Changes to a minibinder against an HPr kinase/phosphorylase C-terminal domain-containing protein

The target is an HPr kinase/phosphorylase C-terminal domain-containing protein from Gammaproteobacteria.

Target sequence: MAVQPSFTTHHGVMMNIDGSGILIIGAAGIGKSSFALELLHLGHSLIADDVVEFSEIDNQIIAHCPTLSSGFLHSRELGLISIAPLFGESAFQQQHPLDYVVELQTATSSTVTLAPPALTYSVNGRVFPLLQLNLTTSASLYHRVISWIKMQTLAPNAETIFKQRQQTLMNSPSTK

Starting binder sequence: HPLSPAERERAERRARRLTSDLRFLIFAREYIPPATFARQFRKLFRELRPLRPFLDAEDRRDYEVLERIYRELQ

A model of the two together, with the target as the first chain:
């Protein structure tokens, strides 16, 4: 019988983005809380800032906010932000299931590849898709995150479409 | 005396939570009565101190700042 802890904790910011639970991770001071503030202005919801608590409930990994900081976001430039008064009652949630992980990073030493690797992140013994994003590129951080989330549930995905087209081309009578 | 994997995980989890709570107290300090801040900060730091070996690299760097504040609250 495996003994699983009732809670685990991870550094990061936990958001609800269009119904998807997103853990945002990255080095201290990299801009996780700033991105969270941007997401709040775009109409999304905060669960937890700085540290996120996770537990397993009904075969789901559920993110929770620590009690002391509940309902607040700390911005280095703006100070303490009270979420519900500024963004509305639905802008803060006590809990939400975890679905995906996004890691913010700077472009200090990136590998040059034709296709990004399929990355994962482990929470409470469960494995989740991980997207690593470079903050120094010109592409919108938000649009990259939203596109990637949609790609996770898209059917058929681009790889499937491409493979089917290659099979069709290889079976063409003109290829002799 | 070595801890079990579950005991280690609990210690790491608690250390991470305590460090986060102490950071929040610092961030909110100007909104907290000085005596209340000192009482809460000392309480949480005393609970954190024996857990120092279980801090990750990020929280270990903050530990030195937290310890300095604790000494100043003497």
């Amino acid at each position: 019988m495996a003994v699983q802890p009732s809670f685990t904790t991870h550094h990061g910011v936990m958001m609800n983005i269009d119904g998807s639970g997103i853990l945002i991770i990255g080095a201290a001071g990299i801009g996780k809380s700033s991105f969270a503030l941007e997401l709040l202005h775009l109409g999304h919801s905060l669960i937890a800032d700085d540290v996120v608590e996770f537990s397993e409930i009904d075969n789901q990994i559920i993110a929770h906010c620590p009690t002391l900081s509940s309902g607040f976001l700390h911005s280095r430039e703006l100070g303490l932000i009270s979420i519900a008064p500024l963004f509305g009652e639905s802008a803060f949630q006590q809990q939400h299931p975890l679905d995906y992980v996004v890691e913010l990073q700077t472009a200090t030493s990136s590998t040059v590849t034709l296709a990004p690797p399929a990355l994962t992140y482990s929470v409470n013994g469960r494995v989740f898709p991980l997207l690593q994003l470079n903050l120094t590129t010109s592409a919108s951080l938000y649009h990259r995150v939203i596109s990637w989330i949609k790609m996770q549930t898209l059917a058929p995905n681009a790889e499937t479409i491409f493979k089917q087209r290659q099979q069709t081309l290889m079976n063409s009578p003109s290829t002799k | 005396h070595p801890l079990s994997p579950a005991e280690r995980e609990r210690a790491e989890r608690r250390a991470r939570r305590l460090t986060s709570d102490l950071r929040f107290l610092i961030f909110a300090r100007e909104y907290i009565p000085p005596a209340t801040f000192a009482r809460q900060f000392r309480k949480l730091f005393r609970e954190l101190r024996p857990l120092r070996p279980f801090l990750d690299a990020e929280d270990r760097r903050d530990y030195e700042v937290l310890e300095r504040i604790y000494r100043e609250l003497q």

All structures and binding changes described here are computational predictions, not experimental observations.

Step 1. The starting design serves as the template, the best design so far against which a variant is compared. Leu66, in the binder's third helix, changes to Phe. The leucine has no lasting contact with the target. The binder is now predicted to bind less readily, and the template stays. The variant cannot be placed on the target with confidence. Interface contacts do not explain this, though a larger ring might disturb how the binder's own helices fit together.

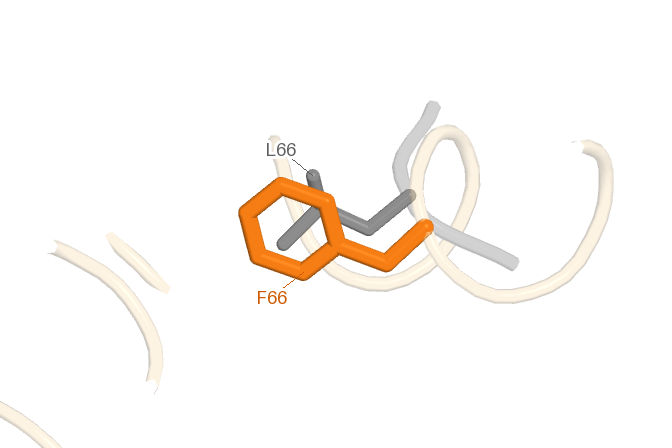
Leu66 to Phe, with the old side chain in gray and the new one in orange; target residues, blue in these close-ups, are too far away to be drawn here. These views use one predicted model apiece and draw its polar contacts as dashes; only those that persist from model to model count as bonds in the text.

Step 2. Phe24, in the binder's first helix, changes to Leu. Its ring rests against the target's Leu68, Ser69, Phe72 and Leu80. The predicted effect on binding is negative, so the change is dropped. No reliable bound arrangement emerges. Leucine is still hydrophobic, but it is smaller and lacks a flat aromatic face, so it probably covers this largely nonpolar patch less well.

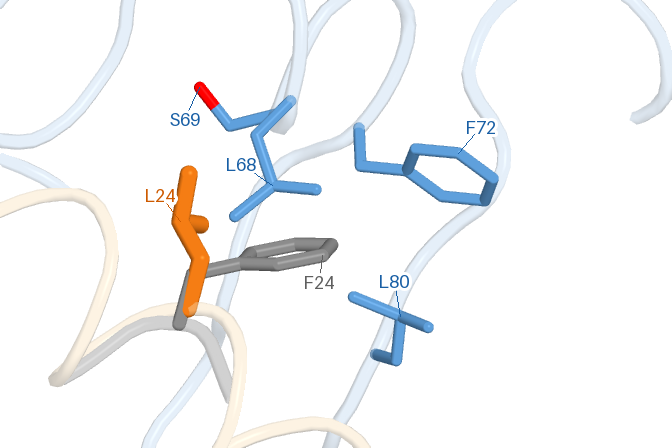
Phe24 to Leu, overlaid on the template's pose, with target residues Leu68, Ser69, Phe72 and Leu80.

Step 3. Asp59, in the binder's third helix, changes to Ser. The aspartate forms a hydrogen bond with the target's His11. Predicted binding is weakened relative to the template, which keeps Asp59. The variant's position on the target is uncertain. Serine can form hydrogen bonds too, but it is shorter and uncharged, and may be a poor substitute for a carboxylate next to the histidine.

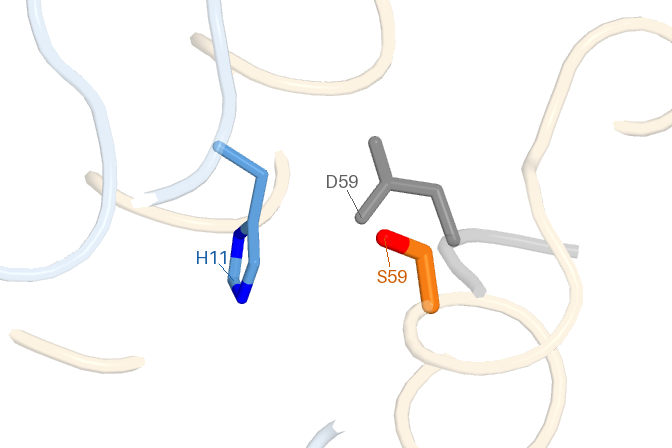
Asp59 to Ser, with target residue His11.

Step 4. Two changes come together in the binder's first helix: Phe24 to Leu and Ala28 to His. Phe24 covers the target's patch of Leu68, Ser69, Phe72 and Leu80, while Ala28 only grazes that same Leu80. The pair makes predicted binding weaker, and neither change is kept. The model finds no dependable placement for the binder. Leu24 alone was already unfavorable in step 2, so His28 evidently fails to rescue it, but the histidine's own effect remains unknown.

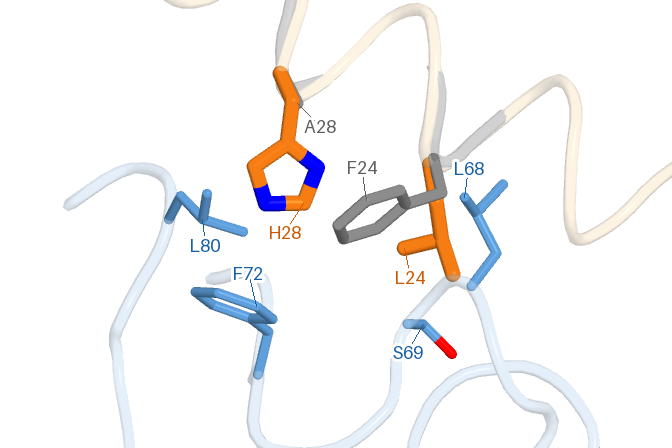
Phe24 to Leu and Ala28 to His, overlaid on the template's pose, with target residues Leu68, Ser69, Phe72 and Leu80.

Step 5. Arg16, in the binder's first helix, changes to Asp. The arginine hydrogen-bonds to the side chain and backbone of the target's Thr9, and lies along Thr9, His10, His11 and Val51. The variant's modelled grip on the target loosens, and the template is unchanged. How the variant would dock is unclear. Aspartate has little of arginine's hydrocarbon stem to lay against this surface, and it probably puts a charge unfavorably close to the nonpolar Val51.

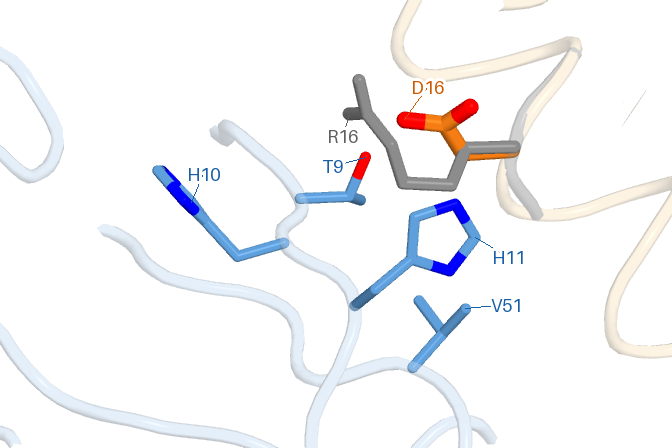
Arg16 to Asp, overlaid on the template's pose, with target residues Thr9, His10, His11 and Val51.

Step 6. The binder's Arg13 changes to Phe and its Asp59 to Pro. Arg13, in the first helix, runs along the target's Phe7, Thr8 and Thr9 and hydrogen-bonds to the backbone of Phe7. Asp59 bonds to the target's His11. The binder is expected to bind less readily, and both changes are discarded. There is no trustworthy model of the complex. Neither new side chain can make the hydrogen bond of the one it replaces, and proline may also distort the third helix. The loss cannot be assigned to either change alone.

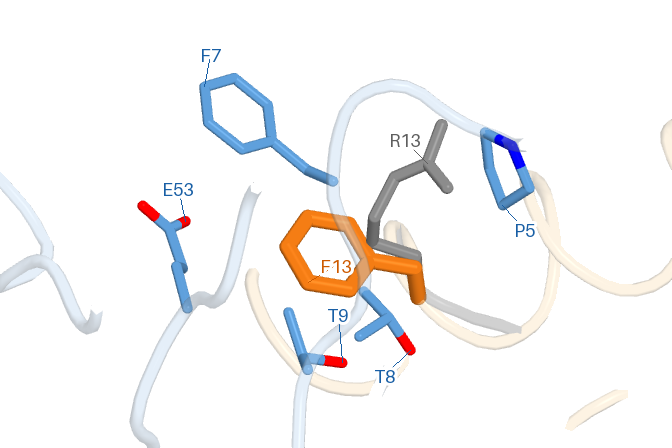
Arg13 to Phe, overlaid on the template's pose, with target residues Pro5, Phe7, Thr8, Thr9 and Glu53.

Step 7. The binder's Arg16 changes to Ile. In the template, this arginine hydrogen-bonds to the target's Thr9 and also touches His10, His11 and Val51. The predicted effect on binding is strongly positive, and the Ile16 variant becomes the template. Isoleucine gives up the hydrogen bonds but sits against the target's Thr9, His11 and Val51.

Neighboring binder residues adjust as well. Arg13 takes over the bond to the backbone of the target's Thr9 and the contact with His10, and Arg17 now touches Thr9. The binder's Glu58 is no longer close to the like charge of the target's Asp50. A compact hydrophobic side chain likely suits position 16 better than a charged one, especially when a neighbor can satisfy the target's backbone.

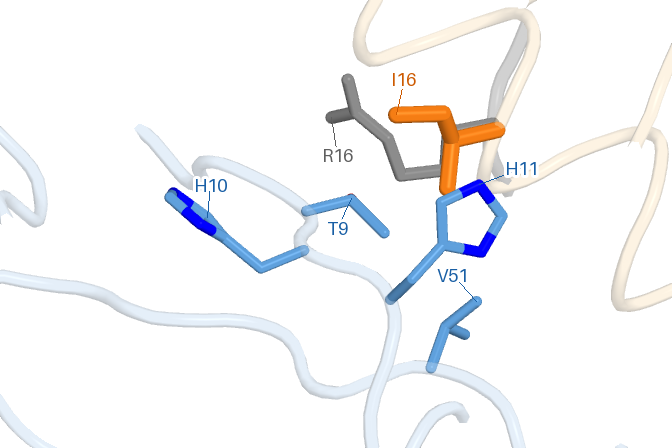
Arg16 to Ile, with target residues Thr9, His10, His11 and Val51.

Step 8. In the binder's first helix, Ile16 changes to Asn and Leu25 to Phe. Ile16 nestles against the target's Thr9, His11 and Val51, and Leu25 touches the target's Leu68. Predicted binding is greatly weakened relative to the template, which stays as it is. Asn16 hydrogen-bonds to Thr9 and His11 and still touches Val51, and Phe25 keeps the Leu68 contact. The binder's Arg13 shifts back from the target's Thr9 backbone and His10 to Phe7, and its Arg17 leaves Thr9. Losing hydrophobic cover at position 16 is a plausible cause, despite the new hydrogen bonds, but Phe25 may share the blame.

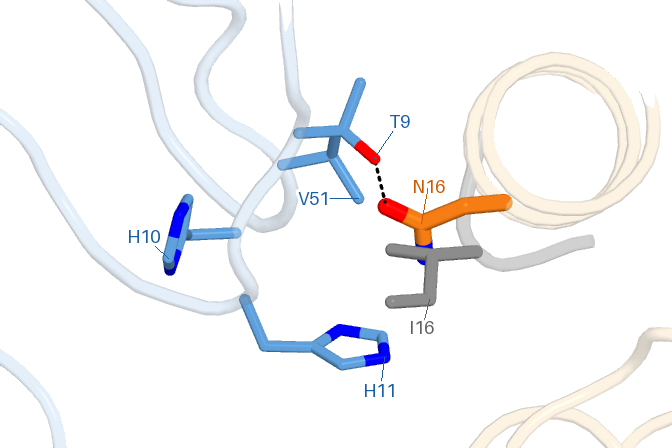
Ile16 to Asn, with target residues Thr9, His10, His11 and Val51.

Step 9. Glu58, in the binder's third helix, changes to Tyr. The glutamate touches the target's Ala28. The change makes predicted binding about the same as before, so the template keeps Glu58. Tyrosine reaches the target's His11, Ala27 and Ala28 and hydrogen-bonds to its Lys32. The added contacts bring no clear benefit, which suggests that this position tolerates different side chains without contributing much.

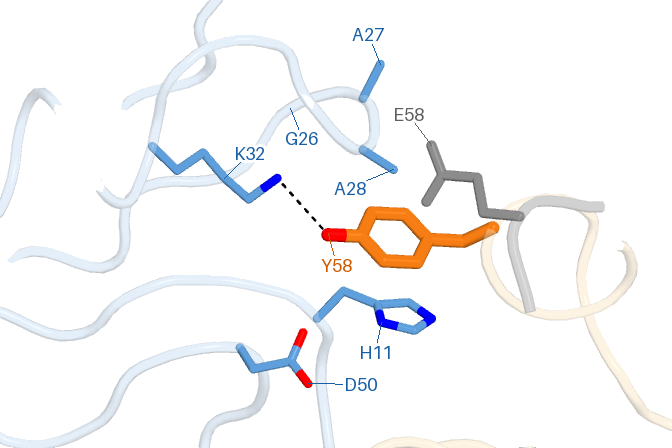
Glu58 to Tyr, with target residues His11, Gly26, Ala27, Ala28, Lys32 and Asp50.

Step 10. The binder's Asp59, which hydrogen-bonds to the target's His11, changes to Gln. The variant's computed grip loosens sharply, and the change is not carried forward. The binder no longer settles into a convincing position. Glutamine is polar, but longer than aspartate and neutral. Taken with the serine in step 3, this suggests that hydrogen-bonding ability is not enough here, and that charge, reach or both matter.

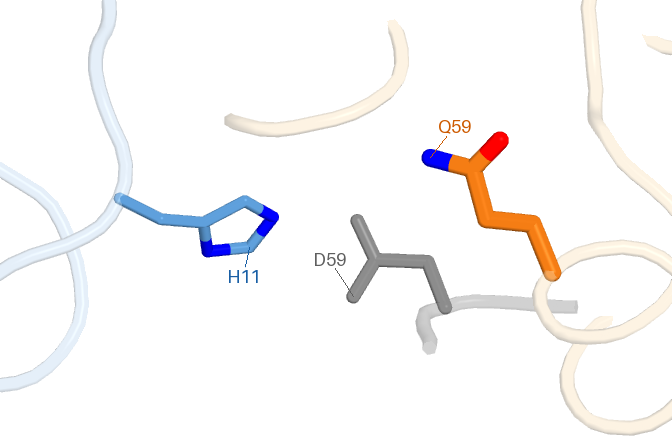
Asp59 to Gln, with target residue His11.

Step 11. Asp21, in the binder's first helix, changes to Gln. The aspartate leans on the target's Leu68. The binder is now predicted to bind far less readily, so Asp21 stays. The variant yields no well-defined complex. A simple touch against a leucine does not account for so large a loss. The short side chain or its charge may matter in a way that the contacts do not show.

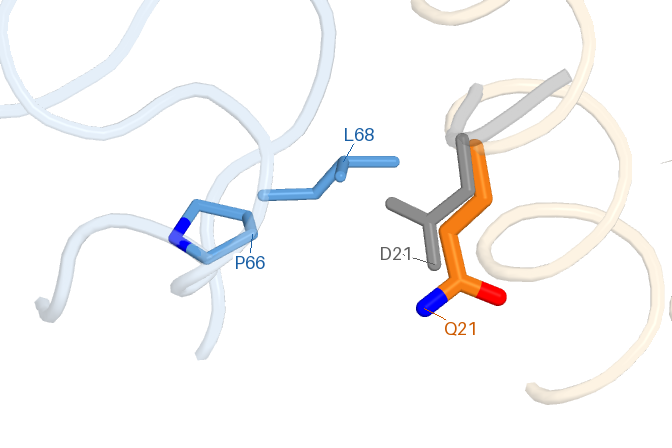
Asp21 to Gln, with target residues Pro66 and Leu68.

Step 12. Ser20, in the binder's first helix, changes to Asn. The serine hydrogen-bonds to the target's Asp50 and sits against Val51. The predicted effect on binding is strongly negative, and the template keeps its serine. The bound position cannot be predicted with confidence. Ser20 lies in the middle of the helix's binding face, where a small hydroxyl-bearing side chain probably fits and a bulkier amide crowds the target.

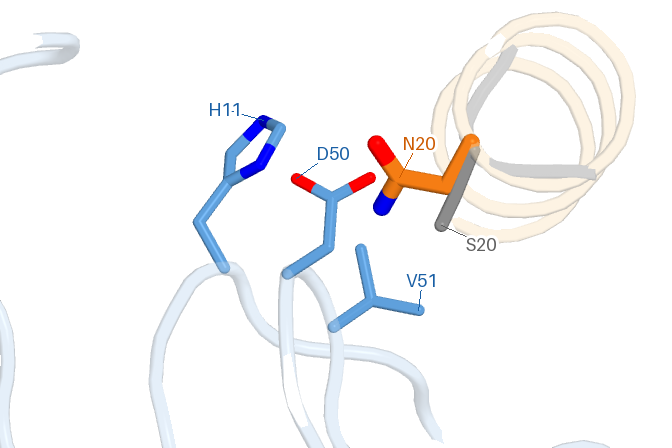
Ser20 to Asn, overlaid on the template's pose, with target residues His11, Asp50 and Val51.

Step 13. The binder's Arg13 changes to Ser. In the current template, the arginine hydrogen-bonds to the backbone of the target's Thr9 and touches Thr9 and His10. Predicted binding is improved, and this variant becomes the template, carrying Ser13 and Ile16. Serine keeps the backbone bond and fits against the target's Thr8 and Thr9, while the binder's Arg17 loses its contact with Thr9. A short polar residue can apparently make the useful bond to this strand without the cost of holding a long, flexible side chain in place.

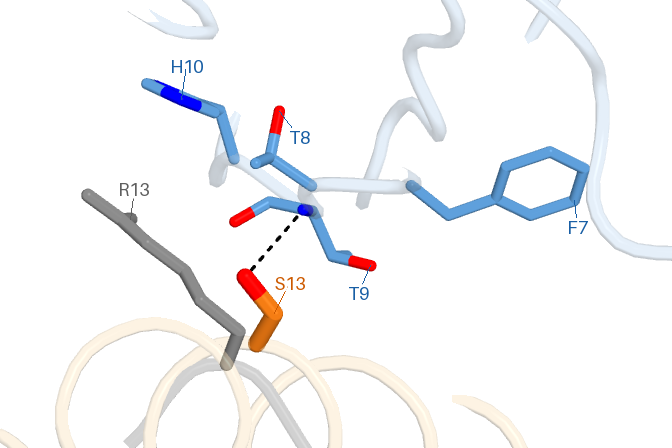
Arg13 to Ser, with target residues Phe7, Thr8, Thr9 and His10.

Step 14. The binder's Phe27 changes to Arg and its Tyr63 to Trp. Phe27, in the first helix, rests on the target's His74, whereas Tyr63, in the third helix, has no persistent contact with the target. The pair makes predicted binding stronger, and both changes enter the template. Arg27 keeps the His74 contact and adds a salt bridge to the target's Asp50, which already pairs with the binder's Arg23. Trp63 makes no stable contact with the target either. The salt bridge is the most visible explanation, but neither change is tested alone, and the tryptophan could act through the binder's own fold.

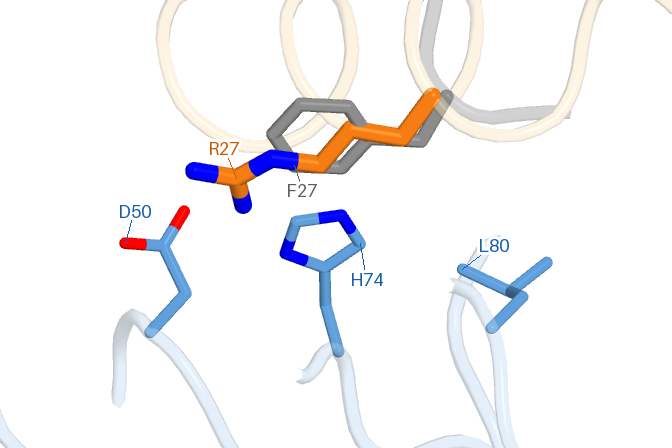
Phe27 to Arg, with target residues Asp50, His74 and Leu80.

Step 15. The binder's Ile16 changes back to Arg, and its Asp21 changes to Glu. Ile16 contacts the target's Thr9, His11 and Val51, and Asp21 contacts the target's Leu68. The variant's predicted grip loosens, and the template is retained. Arg16 recovers its hydrogen bonds to Thr9 and its contact with His10, and Glu21 still touches Leu68. The binder's Ser13 gains a hydrogen bond from its own backbone to Thr9, but its Glu58 again comes close to the target's negative Asp50. The result agrees with the preference for isoleucine in step 7, although the longer side chain at position 21 may also contribute.

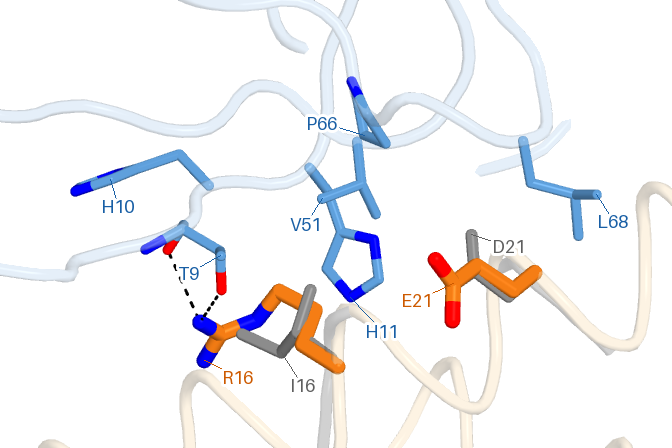
Ile16 to Arg and Asp21 to Glu, with target residues Thr9, His10, His11, Val51, Pro66 and Leu68.

Step 16. The binder's Ser13 changes to Asn. In this template, the serine hydrogen-bonds to the target's Thr8 and to the backbone of Thr9, and lies against both residues. The binder is expected to bind about as before, so Ser13 remains. Asparagine touches the same threonines and bonds to the backbone of the target's Phe7 and Thr9. Either short polar side chain seems able to pair with this strand.

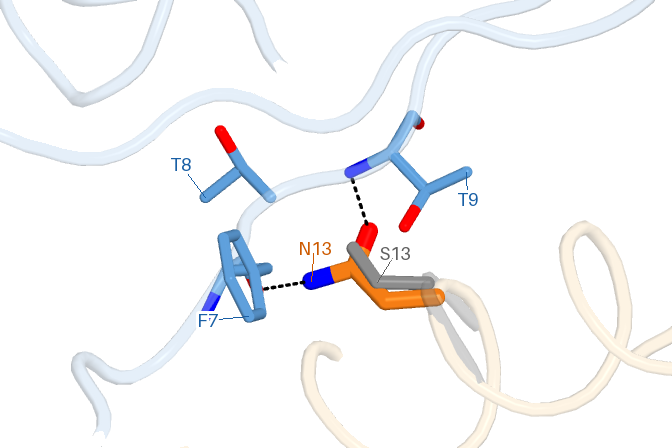
Ser13 to Asn, with target residues Phe7, Thr8 and Thr9.

Step 17. The binder's Asp59 changes to Met, replacing a side chain that hydrogen-bonds to the target's His11. The predicted effect on binding is negative, and the change is dropped. Methionine only brushes His11. The binder's neighboring Glu58 also loses contact with that histidine and ends up near the like-charged Asp50 of the target. As with the other replacements at position 59, the likely cause is the loss of a short carboxylate suited to His11.

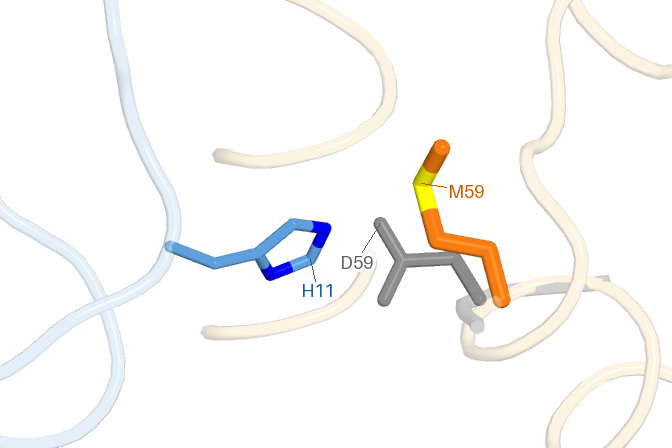
Asp59 to Met, with target residue His11.

The best design overall is the template from step 14, which combines Arg13 to Ser, Arg16 to Ile, Phe27 to Arg and Tyr63 to Trp. It is predicted to bind far better than the starting design, and its interface is modelled with confidence.

Final binder sequence: HPLSPAERERAESRAIRLTSDLRFLIRAREYIPPATFARQFRKLFRELRPLRPFLDAEDRRDWEVLERIYRELQ

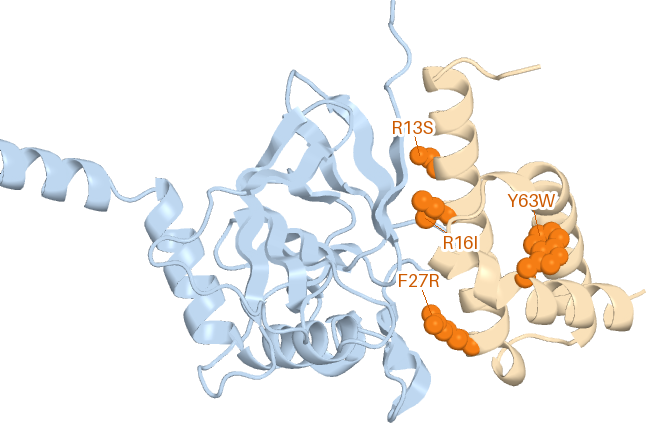
The whole final complex, with the target in pale blue, the binder in pale orange and the side chains that differ from the start as orange spheres.

The predictions favor a binder whose first helix carries most of the interface. At binder position 13, they favor a short polar residue, Ser or Asn, that bonds to the target's backbone at Thr9. At position 16, they favor hydrophobic Ile against the target's Thr9, His11 and Val51, the largest single gain. Around the target's Asp50, the best design has a small Ser20 with positive Arg23 and Arg27, although Arg27 is only tested alongside Trp63. The target's patch of Leu68, Phe72 and Leu80 favors the aromatic Phe24, with the binder's Asp21 and Leu25 also touching Leu68. The binder's Arg17, which pairs with the target's Glu53, and its loop residue Asp56, which bonds to the target's His11, are never varied. In the third helix, Asp59 is the preferred partner for His11, while position 58 accepts Glu or Tyr.

The predictions argue against charged or polar residues at binder position 16, larger side chains at 20 and 21, a smaller one at 24, and losing the aspartate at 59. They also disfavor Phe at 66, even though that position lies off the interface. Extra hydrogen bonds alone do not guarantee better predicted binding to this target, which appears to reward side chains of the right size and character for each spot.